# Nanobody mutations against an ArsR family regulator

The target was an ArsR family transcriptional regulator from Alphaproteobacteria.

Target sequence: MDKIFKALASEPRRRILHYLATEPMTVGEIADNFEMTMPSISKHLAVLREAELVREQKHGQYMLYSLMADRLTGQLYAFLSEFCPDARALVETRRNRRGRTRATAVAKPDQSAPAQ

Starting nanobody, numbered sequentially along the chain: QVQLQESGGGLVQAGGSLRLSCAVSGSISSFDGMGWYRQAPGKQREFVASILSDGVTFYRDSVKGRFTISRDNAKNTVYLQMNSLKPEDTAVYYCNAQKFTDPYGSHRVRYWGQGTQVTVSS

Modelled complex:
Amino acid sequence: MDKIFKALASEPRRRILHYLATEPMTVGEIADNFEMTMPSISKHLAVLREAELVREQKHGQYMLYSLMADRLTGQLYAFLSEFCPDARALVETRRNRRGRTRATAVAKPDQSAPAQ
Amino acid sequence: QVQLQESGGGLVQAGGSLRLSCAVSGSISSFDGMGWYRQAPGKQREFVASILSDGVTFYRDSVKGRFTISRDNAKNTVYLQMNSLKPEDTAVYYCNAQKFTDPYGSHRVRYWGQGTQVTVSS
Repeated sequence: MDKIFKALASEPRRRILHYLATEPMTVGEIADNFEMTMPSISKHLAVLREAELVREQKHGQYMLYSLMADRLTGQLYAFLSEFCPDARALVETRRNRRGRTRATAVAKPDQSAPAQ
Repeated sequence: QVQLQESGGGLVQAGGSLRLSCAVSGSISSFDGMGWYRQAPGKQREFVASILSDGVTFYRDSVKGRFTISRDNAKNTVYLQMNSLKPEDTAVYYCNAQKFTDPYGSHRVRYWGQGTQVTVSS
């Protein structure tokens, strides 16, 4: 969880994830969209990879990156479900609704990734 | 001159299967990858699946586990096997060939086919 929040704390990294949500991209393709240098984009991608938010796959001399949407959305939904009130959970939240909180945390978020 | 020709589209009931084919003029191995995209009326074109020259595949999450991209280099053909079709899969499906034009991979030129209609009825 800590690596994910640290990775998402950067606006450039959140924008990289947005681009990768459409389809897999090389560092060069990502850099072209940002007007940033390839070394700068590669540094951000390394942080995202360490957080397991992106997957890299070698293709010849290029490295293609893709979003790990299941991990991103699953971790964020699990975190938000502990604090998100709904009509059934509002009463249980005041009484410490461990089962209800766990049930909403288990609800699988929508999965989307550009390559998968 | 690169030419791509899709085939295999049609009308199918929900839960059914279709296999799309894309024949490429020239050698399929001269490209860095092949892909399938789709566009429903009034919507933007969206990525479906791709297969790179080294065999690595990528899928849009909503089709993962239902669709399979493959290729036959000898026949210069790429395939999209579509199983468990849903009405939301209804679209024109486009094949493309992809080639990086610079040493850093900053640009990927795509050569598109004309598309084949897939209609999934409920």

Every structure and outcome here reflects a model's prediction of the interface, not a laboratory measurement.

## p.Ser106Asn

Put simply, p.Ser106Asn was predicted to leave the binder sticking about as tightly as before. In CDR3, Ser106 had rested against the target's Gly28. Asparagine kept that contact, reached Met38 and formed backbone hydrogen bonds with Thr26 and Glu29. However, the binder shifted and its Asp102 lost a backbone bond to the target's Tyr62, possibly offsetting the gains. The starting design remained the running best.

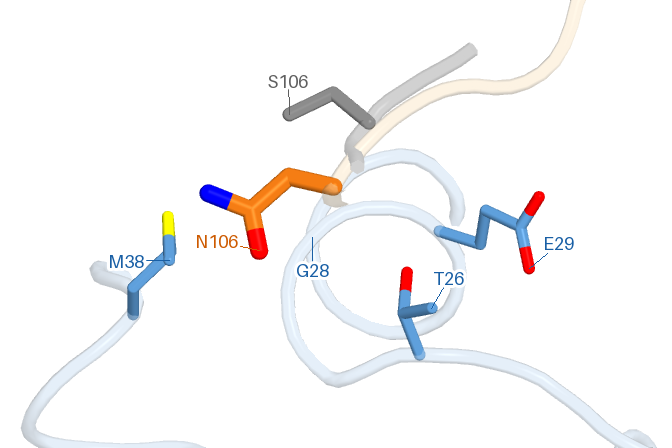
The p.Ser106Asn site, with the old side chain gray, the new one orange, and target residues Thr26, Gly28, Glu29 and Met38 blue. These views use one predicted model apiece and draw its polar contacts as dashes; the text follows the consensus of the predictions, so the two can differ.

## p.Phe58Lys

As far as predicted binding went, p.Phe58Lys was detrimental and was dropped. This CDR2 phenylalanine had lain across the target's Pro24 and strand residues Gln57, Leu64 and Ser66. The lysine variant could not be placed reliably. A flexible, charged chain was probably a poor substitute for a broad nonpolar ring.

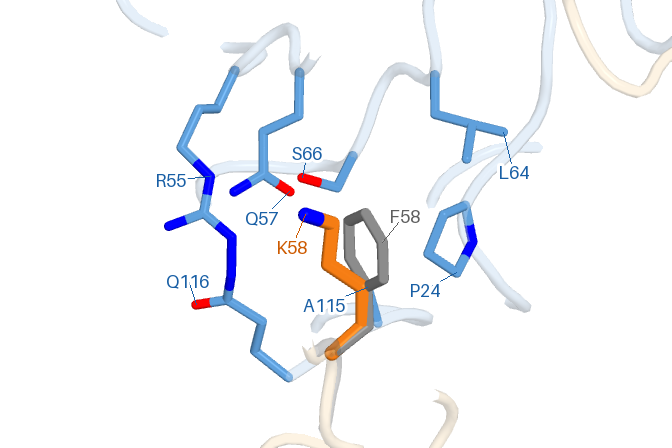
The p.Phe58Lys variant overlaid on the earlier pose, near target residues including Pro24, Gln57, Leu64 and Ser66.

## p.Tyr104Phe

Introduced into the running best, p.Tyr104Phe produced no net change in predicted binding and was not kept. Either ring at this CDR3 position leaned on the target's Met38, despite some movement of the binder. The hydroxyl appeared dispensable.

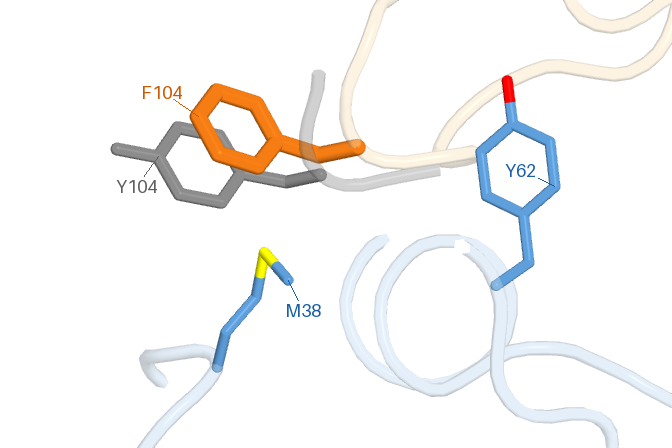
The p.Tyr104Phe site with the target's Met38 and Tyr62.

## p.Arg110Ile

Introducing p.Arg110Ile gave a steep decline in predicted binding, so arginine stayed. This CDR3 residue had formed a salt bridge with the target's loop residue Glu23, which uncharged isoleucine cannot do. The variant had no trustworthy placement, suggesting that the charge pair helped anchor the binder.

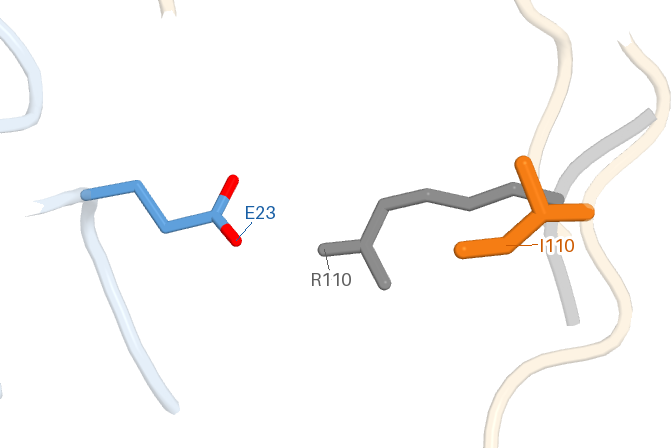
The p.Arg110Ile variant superimposed on the earlier pose beside the target's Glu23.

## p.Pro103Tyr

Within the binder, p.Pro103Tyr did not appreciably alter predicted affinity and was set aside. The CDR3 proline had hydrogen-bonded to the target's Gln61 through its backbone. In a shifted pose, tyrosine preserved that bond and laid its side chain against Gln61, to no evident advantage.

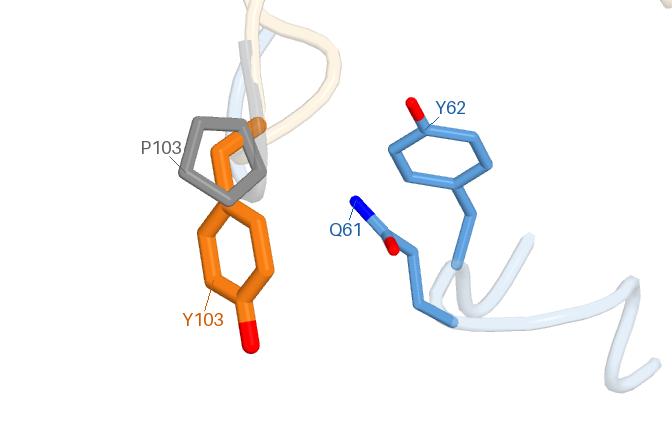
The p.Pro103Tyr site with the target's Gln61 and Tyr62.

## p.His107Arg

The predicted affinity conferred by p.His107Arg roughly equaled that of the running best, which stood. His107 in CDR3 had only grazed the target's Asp32, and after the binder moved, arginine only grazed Glu29. A positive charge near these acids formed no salt bridge, which may explain the lack of benefit.

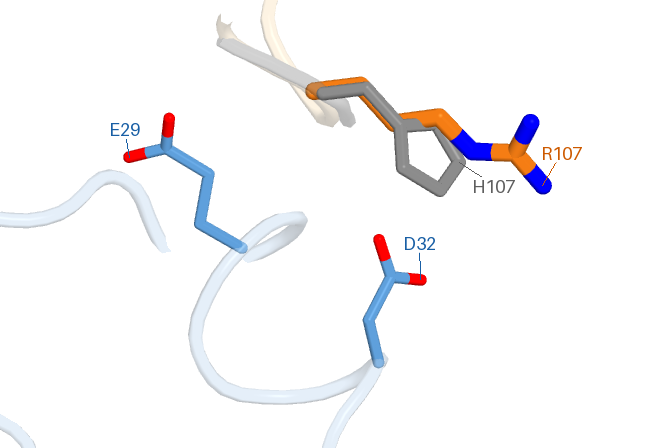
The p.His107Arg site near the target's Glu29 and Asp32, with the old binder overlaid on the new pose.

## p.Phe100Leu

Put simply, p.Phe100Leu was predicted to make the binder stick far less tightly, and it was discarded. Phe100 in CDR3 had pressed against the target's Thr26 and Tyr62, whereas the leucine variant's position was left uncertain. Leucine is also hydrophobic, so the size and flat face of the ring probably mattered.

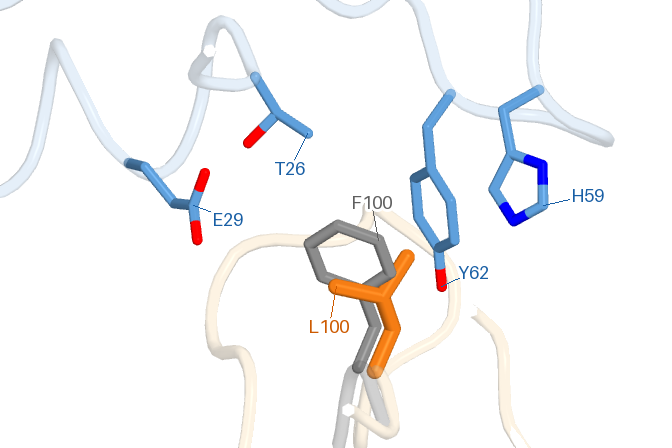
The p.Phe100Leu variant laid onto the earlier pose, with the target's Thr26, Glu29, His59 and Tyr62.

## p.Pro103Phe

For predicted binding, p.Pro103Phe was neutral and was not adopted. Like tyrosine, phenylalanine shifted the pose, retained proline's backbone bond to the target's Gln61 and added side-chain contact there. The backbone seemed to be the useful part of this position.

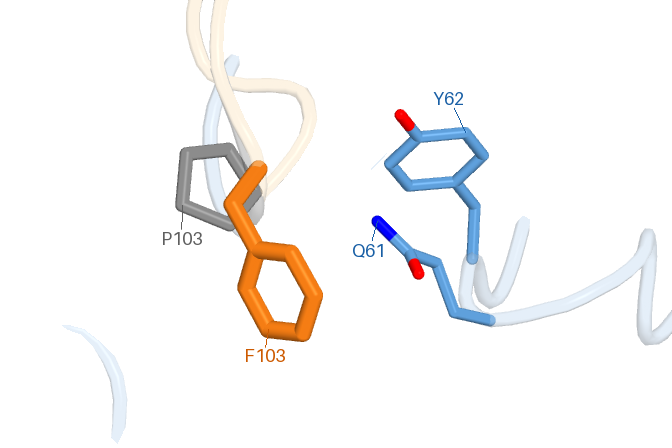
The p.Pro103Phe site with the target's Gln61 and Tyr62.

## p.Asp54Glu

Introduced into the running best, p.Asp54Glu produced a large gain in predicted binding and was carried forward. In CDR2, aspartate had simply touched the target's His59. Glutamate, one methylene longer, also hydrogen-bonded to it.

As the binder resettled, its Asp32 exchanged a backbone bond to His59 for a side-chain bond and closer contact, and its Phe100 reached His59 too. The extra length apparently let the binder surround this histidine, whose ring can both donate hydrogen bonds and lie against nonpolar groups.

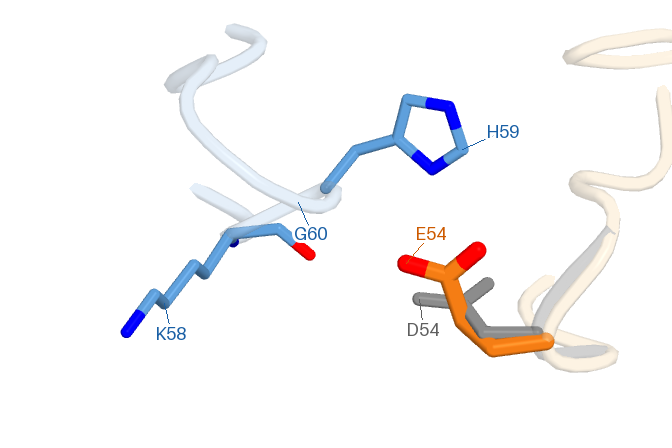
The p.Asp54Glu site with the target's Lys58, His59 and Gly60, the old binder overlaid on the new pose.

## p.Leu52Asn

Introducing p.Leu52Asn brought a sharp fall in predicted binding, and leucine was retained. This CDR2 residue had nestled against the target's His59 and Leu64. Asparagine lost Leu64 but hydrogen-bonded to His59 and the Lys58 backbone. Meanwhile the binder moved, its Glu54 let go of His59, and its Asp32 reverted to a backbone bond. The new polar contacts seemingly displaced a better arrangement.

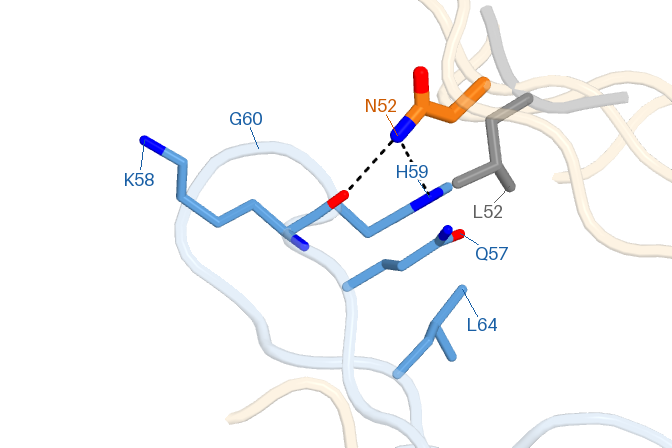
The p.Leu52Asn site with target residues Gln57 through Gly60 and Leu64.

## p.Gly33Ala

Within the binder, p.Gly33Ala increased predicted affinity and joined the running best. Neither glycine nor alanine at this CDR1 position made lasting contact with the target, so direct contacts did not explain the gain. The pose moved, and alanine may have steadied the backbone beside the binder's Asp32.

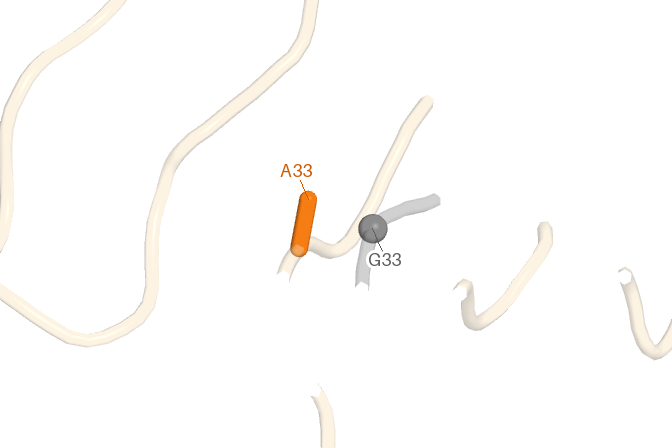
The p.Gly33Ala site, with no target residue close enough to draw.

## p.Asp102Gly

The predicted affinity conferred by p.Asp102Gly exceeded that of the running best, and this mutation was also kept. Asp102 in CDR3 had made a backbone hydrogen bond to the target's Tyr62, which glycine merely brushed.

In the adjusted pose, the binder's Phe100 took up a backbone bond to Tyr62 and reached the target's Leu64, which the binder's Leu52 released. Framework Tyr37 also settled against the target's Glu23. Glycine's flexibility may have let CDR3 seat more comfortably.

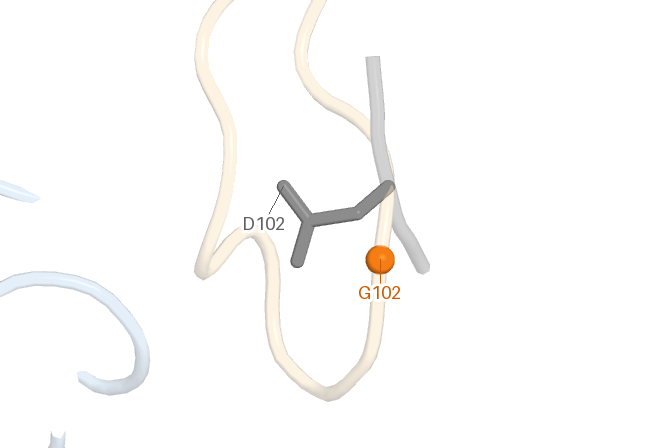
The p.Asp102Gly site, with no target residue near enough to show.

## p.Tyr104Phe in the updated binder

Put simply, p.Tyr104Phe again left predicted binding about where it was, and tyrosine stayed. By now Tyr104 lay against the target's Val27 and Met38, with a main-chain hydrogen bond to Gly28. Phenylalanine reproduced all of this, as would be expected if the hydroxyl contributed little.

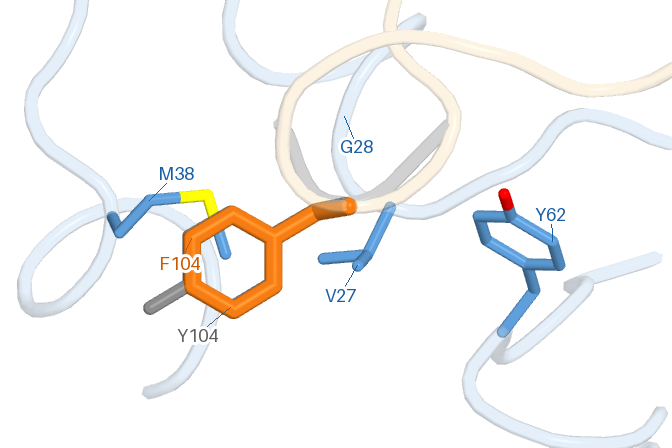
The p.Tyr104Phe site with the target's Val27, Gly28, Met38 and Tyr62.

## p.Asp32Leu

As far as predicted binding went, p.Asp32Leu was severely detrimental and was rejected. The binder's Asp32, in CDR1, had hydrogen-bonded to the target's His59 through its side chain. Leucine touched His59 and Tyr62 but could bond only through its backbone.

The binder shifted, and although its Leu52 regained the target's Leu64, its Tyr37, Phe58 and Phe100 loosened from Glu23, Gln57 and His59, respectively. Added hydrophobic contact apparently could not replace a well-placed carboxylate.

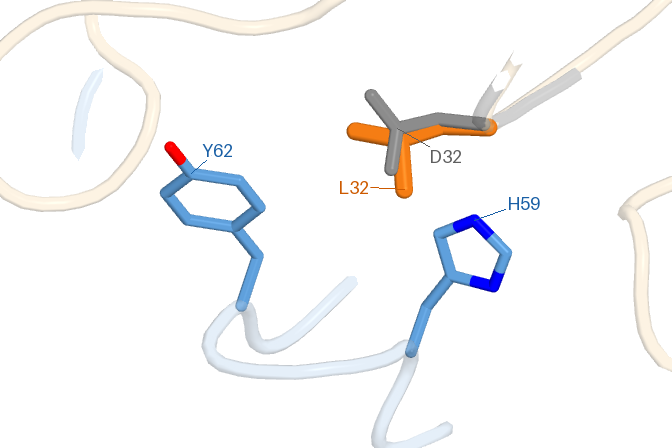
The p.Asp32Leu site with the target's His59 and Tyr62, the old binder laid onto the new pose.

## p.Arg108Ser

Introduced into the running best, p.Arg108Ser produced a loss in predicted binding and went no further. Arg108 in CDR3 had formed salt bridges with the target's Glu23 and Glu29 and hydrogen-bonded to the Pro24 backbone. Short, neutral serine only skimmed Glu29.

The repositioned binder gained hydrogen bonds from Gln98 to the target's Glu29 and from the Gly102 backbone to Gln61 and Tyr62, while its Tyr104 left Val27. The new bonds may have cushioned the loss of charge.

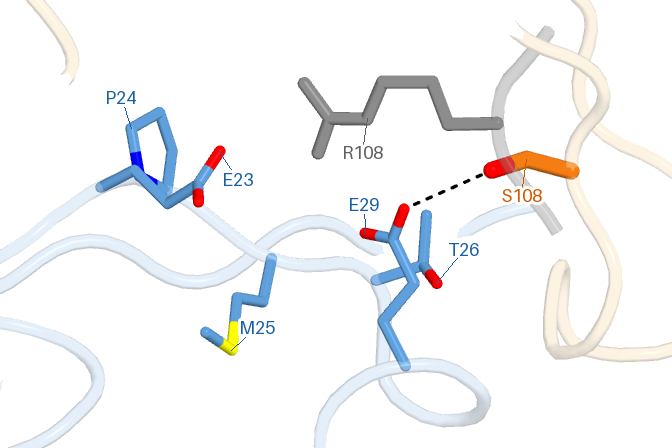
The p.Arg108Ser site with target residues Glu23 through Thr26 and Glu29.

## p.Phe100Trp

Introducing p.Phe100Trp gave no real shift in predicted binding, so phenylalanine remained. Tryptophan preserved the contacts with the target's Thr26, His59, Tyr62 and Leu64, including the backbone bond to Tyr62, and added a hydrogen bond to Glu29. Taken with the earlier leucine result, this suggested that an aromatic ring mattered more than which ring it was.

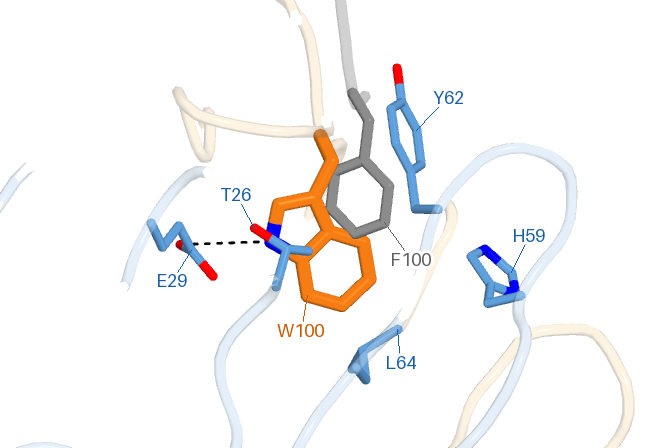
The p.Phe100Trp site with the target's Thr26, Glu29, His59, Tyr62 and Leu64.

## p.Glu54Tyr

Within the binder, p.Glu54Tyr greatly decreased predicted affinity and was not retained. Tyrosine still touched the target's His59 but gave up glutamate's hydrogen bond to it, bonding instead to Gln57 and the Lys58 backbone. Aspartate had lacked that same bond, so this position seemed to need an acceptor placed to meet His59.

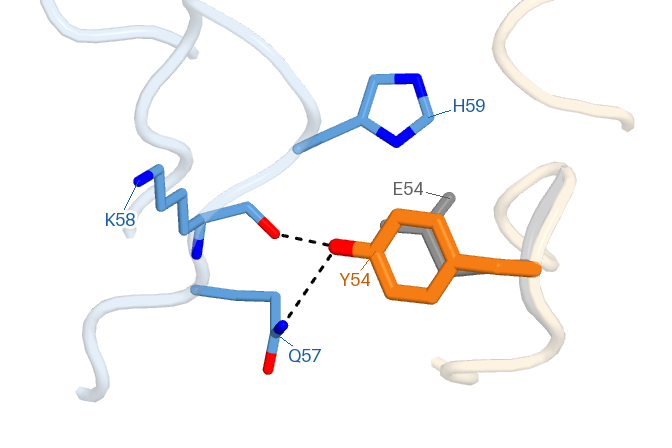
The p.Glu54Tyr site with the target's Gln57, Lys58 and His59.

## p.Arg108His

The predicted affinity conferred by p.Arg108His trailed far behind that of the running best, which stood. Histidine touched and hydrogen-bonded to the target's Glu29 but lost arginine's salt bridges and its bond to the Pro24 backbone. The binder's Arg110 gained a bridge to Glu29 without rescuing the result. Like serine, histidine is shorter than arginine and mostly uncharged, a likely reason both suffered. The contacts did not clearly explain why histidine fared worse.

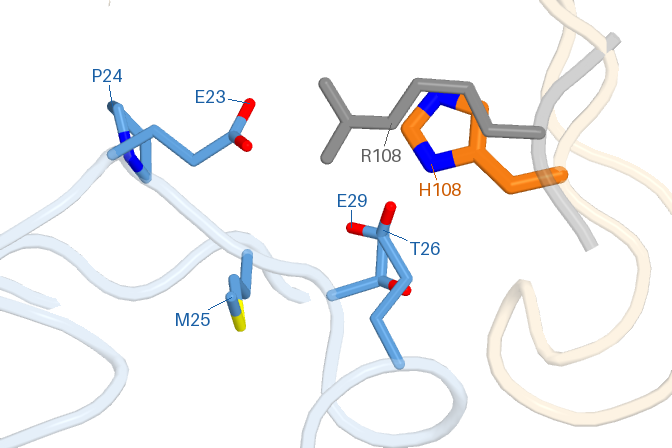
The p.Arg108His site with target residues Glu23 through Thr26 and Glu29.

## p.Ser106Ile

Put simply, p.Ser106Ile was predicted to leave the binder holding on much as before, and it was not kept. Isoleucine maintained serine's contact with the target's Gly28 and extended to Asp32 on the same helix. With asparagine also neutral, this position appeared tolerant of polar and nonpolar side chains alike.

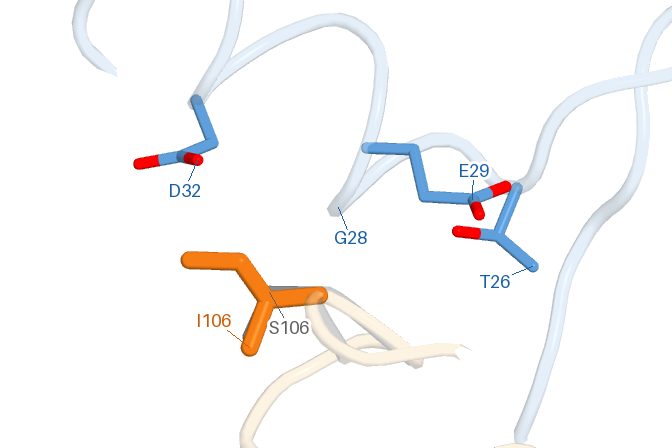
The p.Ser106Ile site with the target's Thr26, Gly28, Glu29 and Asp32.

## The overall best design

The best design carried p.Gly33Ala + p.Asp54Glu + p.Asp102Gly. It was predicted to bind far better than the starting nanobody, with a confidently modelled interface.

Final sequence: QVQLQESGGGLVQAGGSLRLSCAVSGSISSFDAMGWYRQAPGKQREFVASILSEGVTFYRDSVKGRFTISRDNAKNTVYLQMNSLKPEDTAVYYCNAQKFTGPYGSHRVRYWGQGTQVTVSS

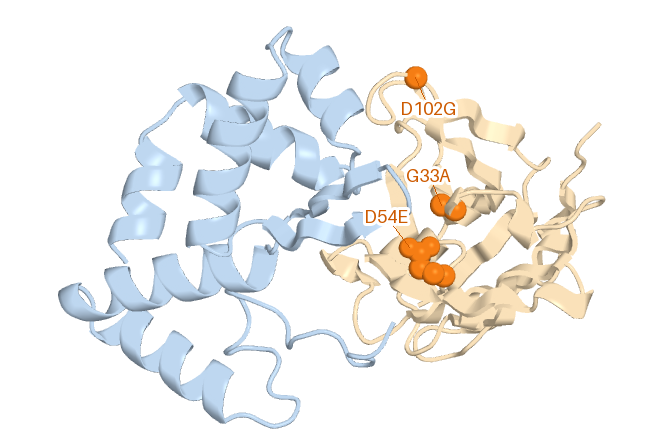
The whole final complex, with the target pale blue, the binder pale orange and the changed side chains as orange spheres.

## What this target wants from a binder

Around the target's His59, the predictions favored hydrogen-bonding carboxylates from binder Asp32 and Glu54, with nonpolar Leu52 alongside. At the target's acidic Glu23 and Glu29, they favored long, positively charged side chains, supplied by binder Arg108 and Arg110.

They also favored aromatic rings at binder position 58, over the target's Pro24 and neighboring strands, and at position 100, against Thr26, His59, Tyr62 and Leu64. Alanine at binder position 33 and glycine at 102 helped, probably through backbone shape. Positions 103, 104, 106 and 107 accepted the substitutions tried without gaining from them.

The predictions argued against removing either arginine, replacing the rings at 58 or 100 with nonaromatic side chains, or trading the hydrogen bonds that Asp32 and Glu54 made to the target's His59 for new contacts nearby.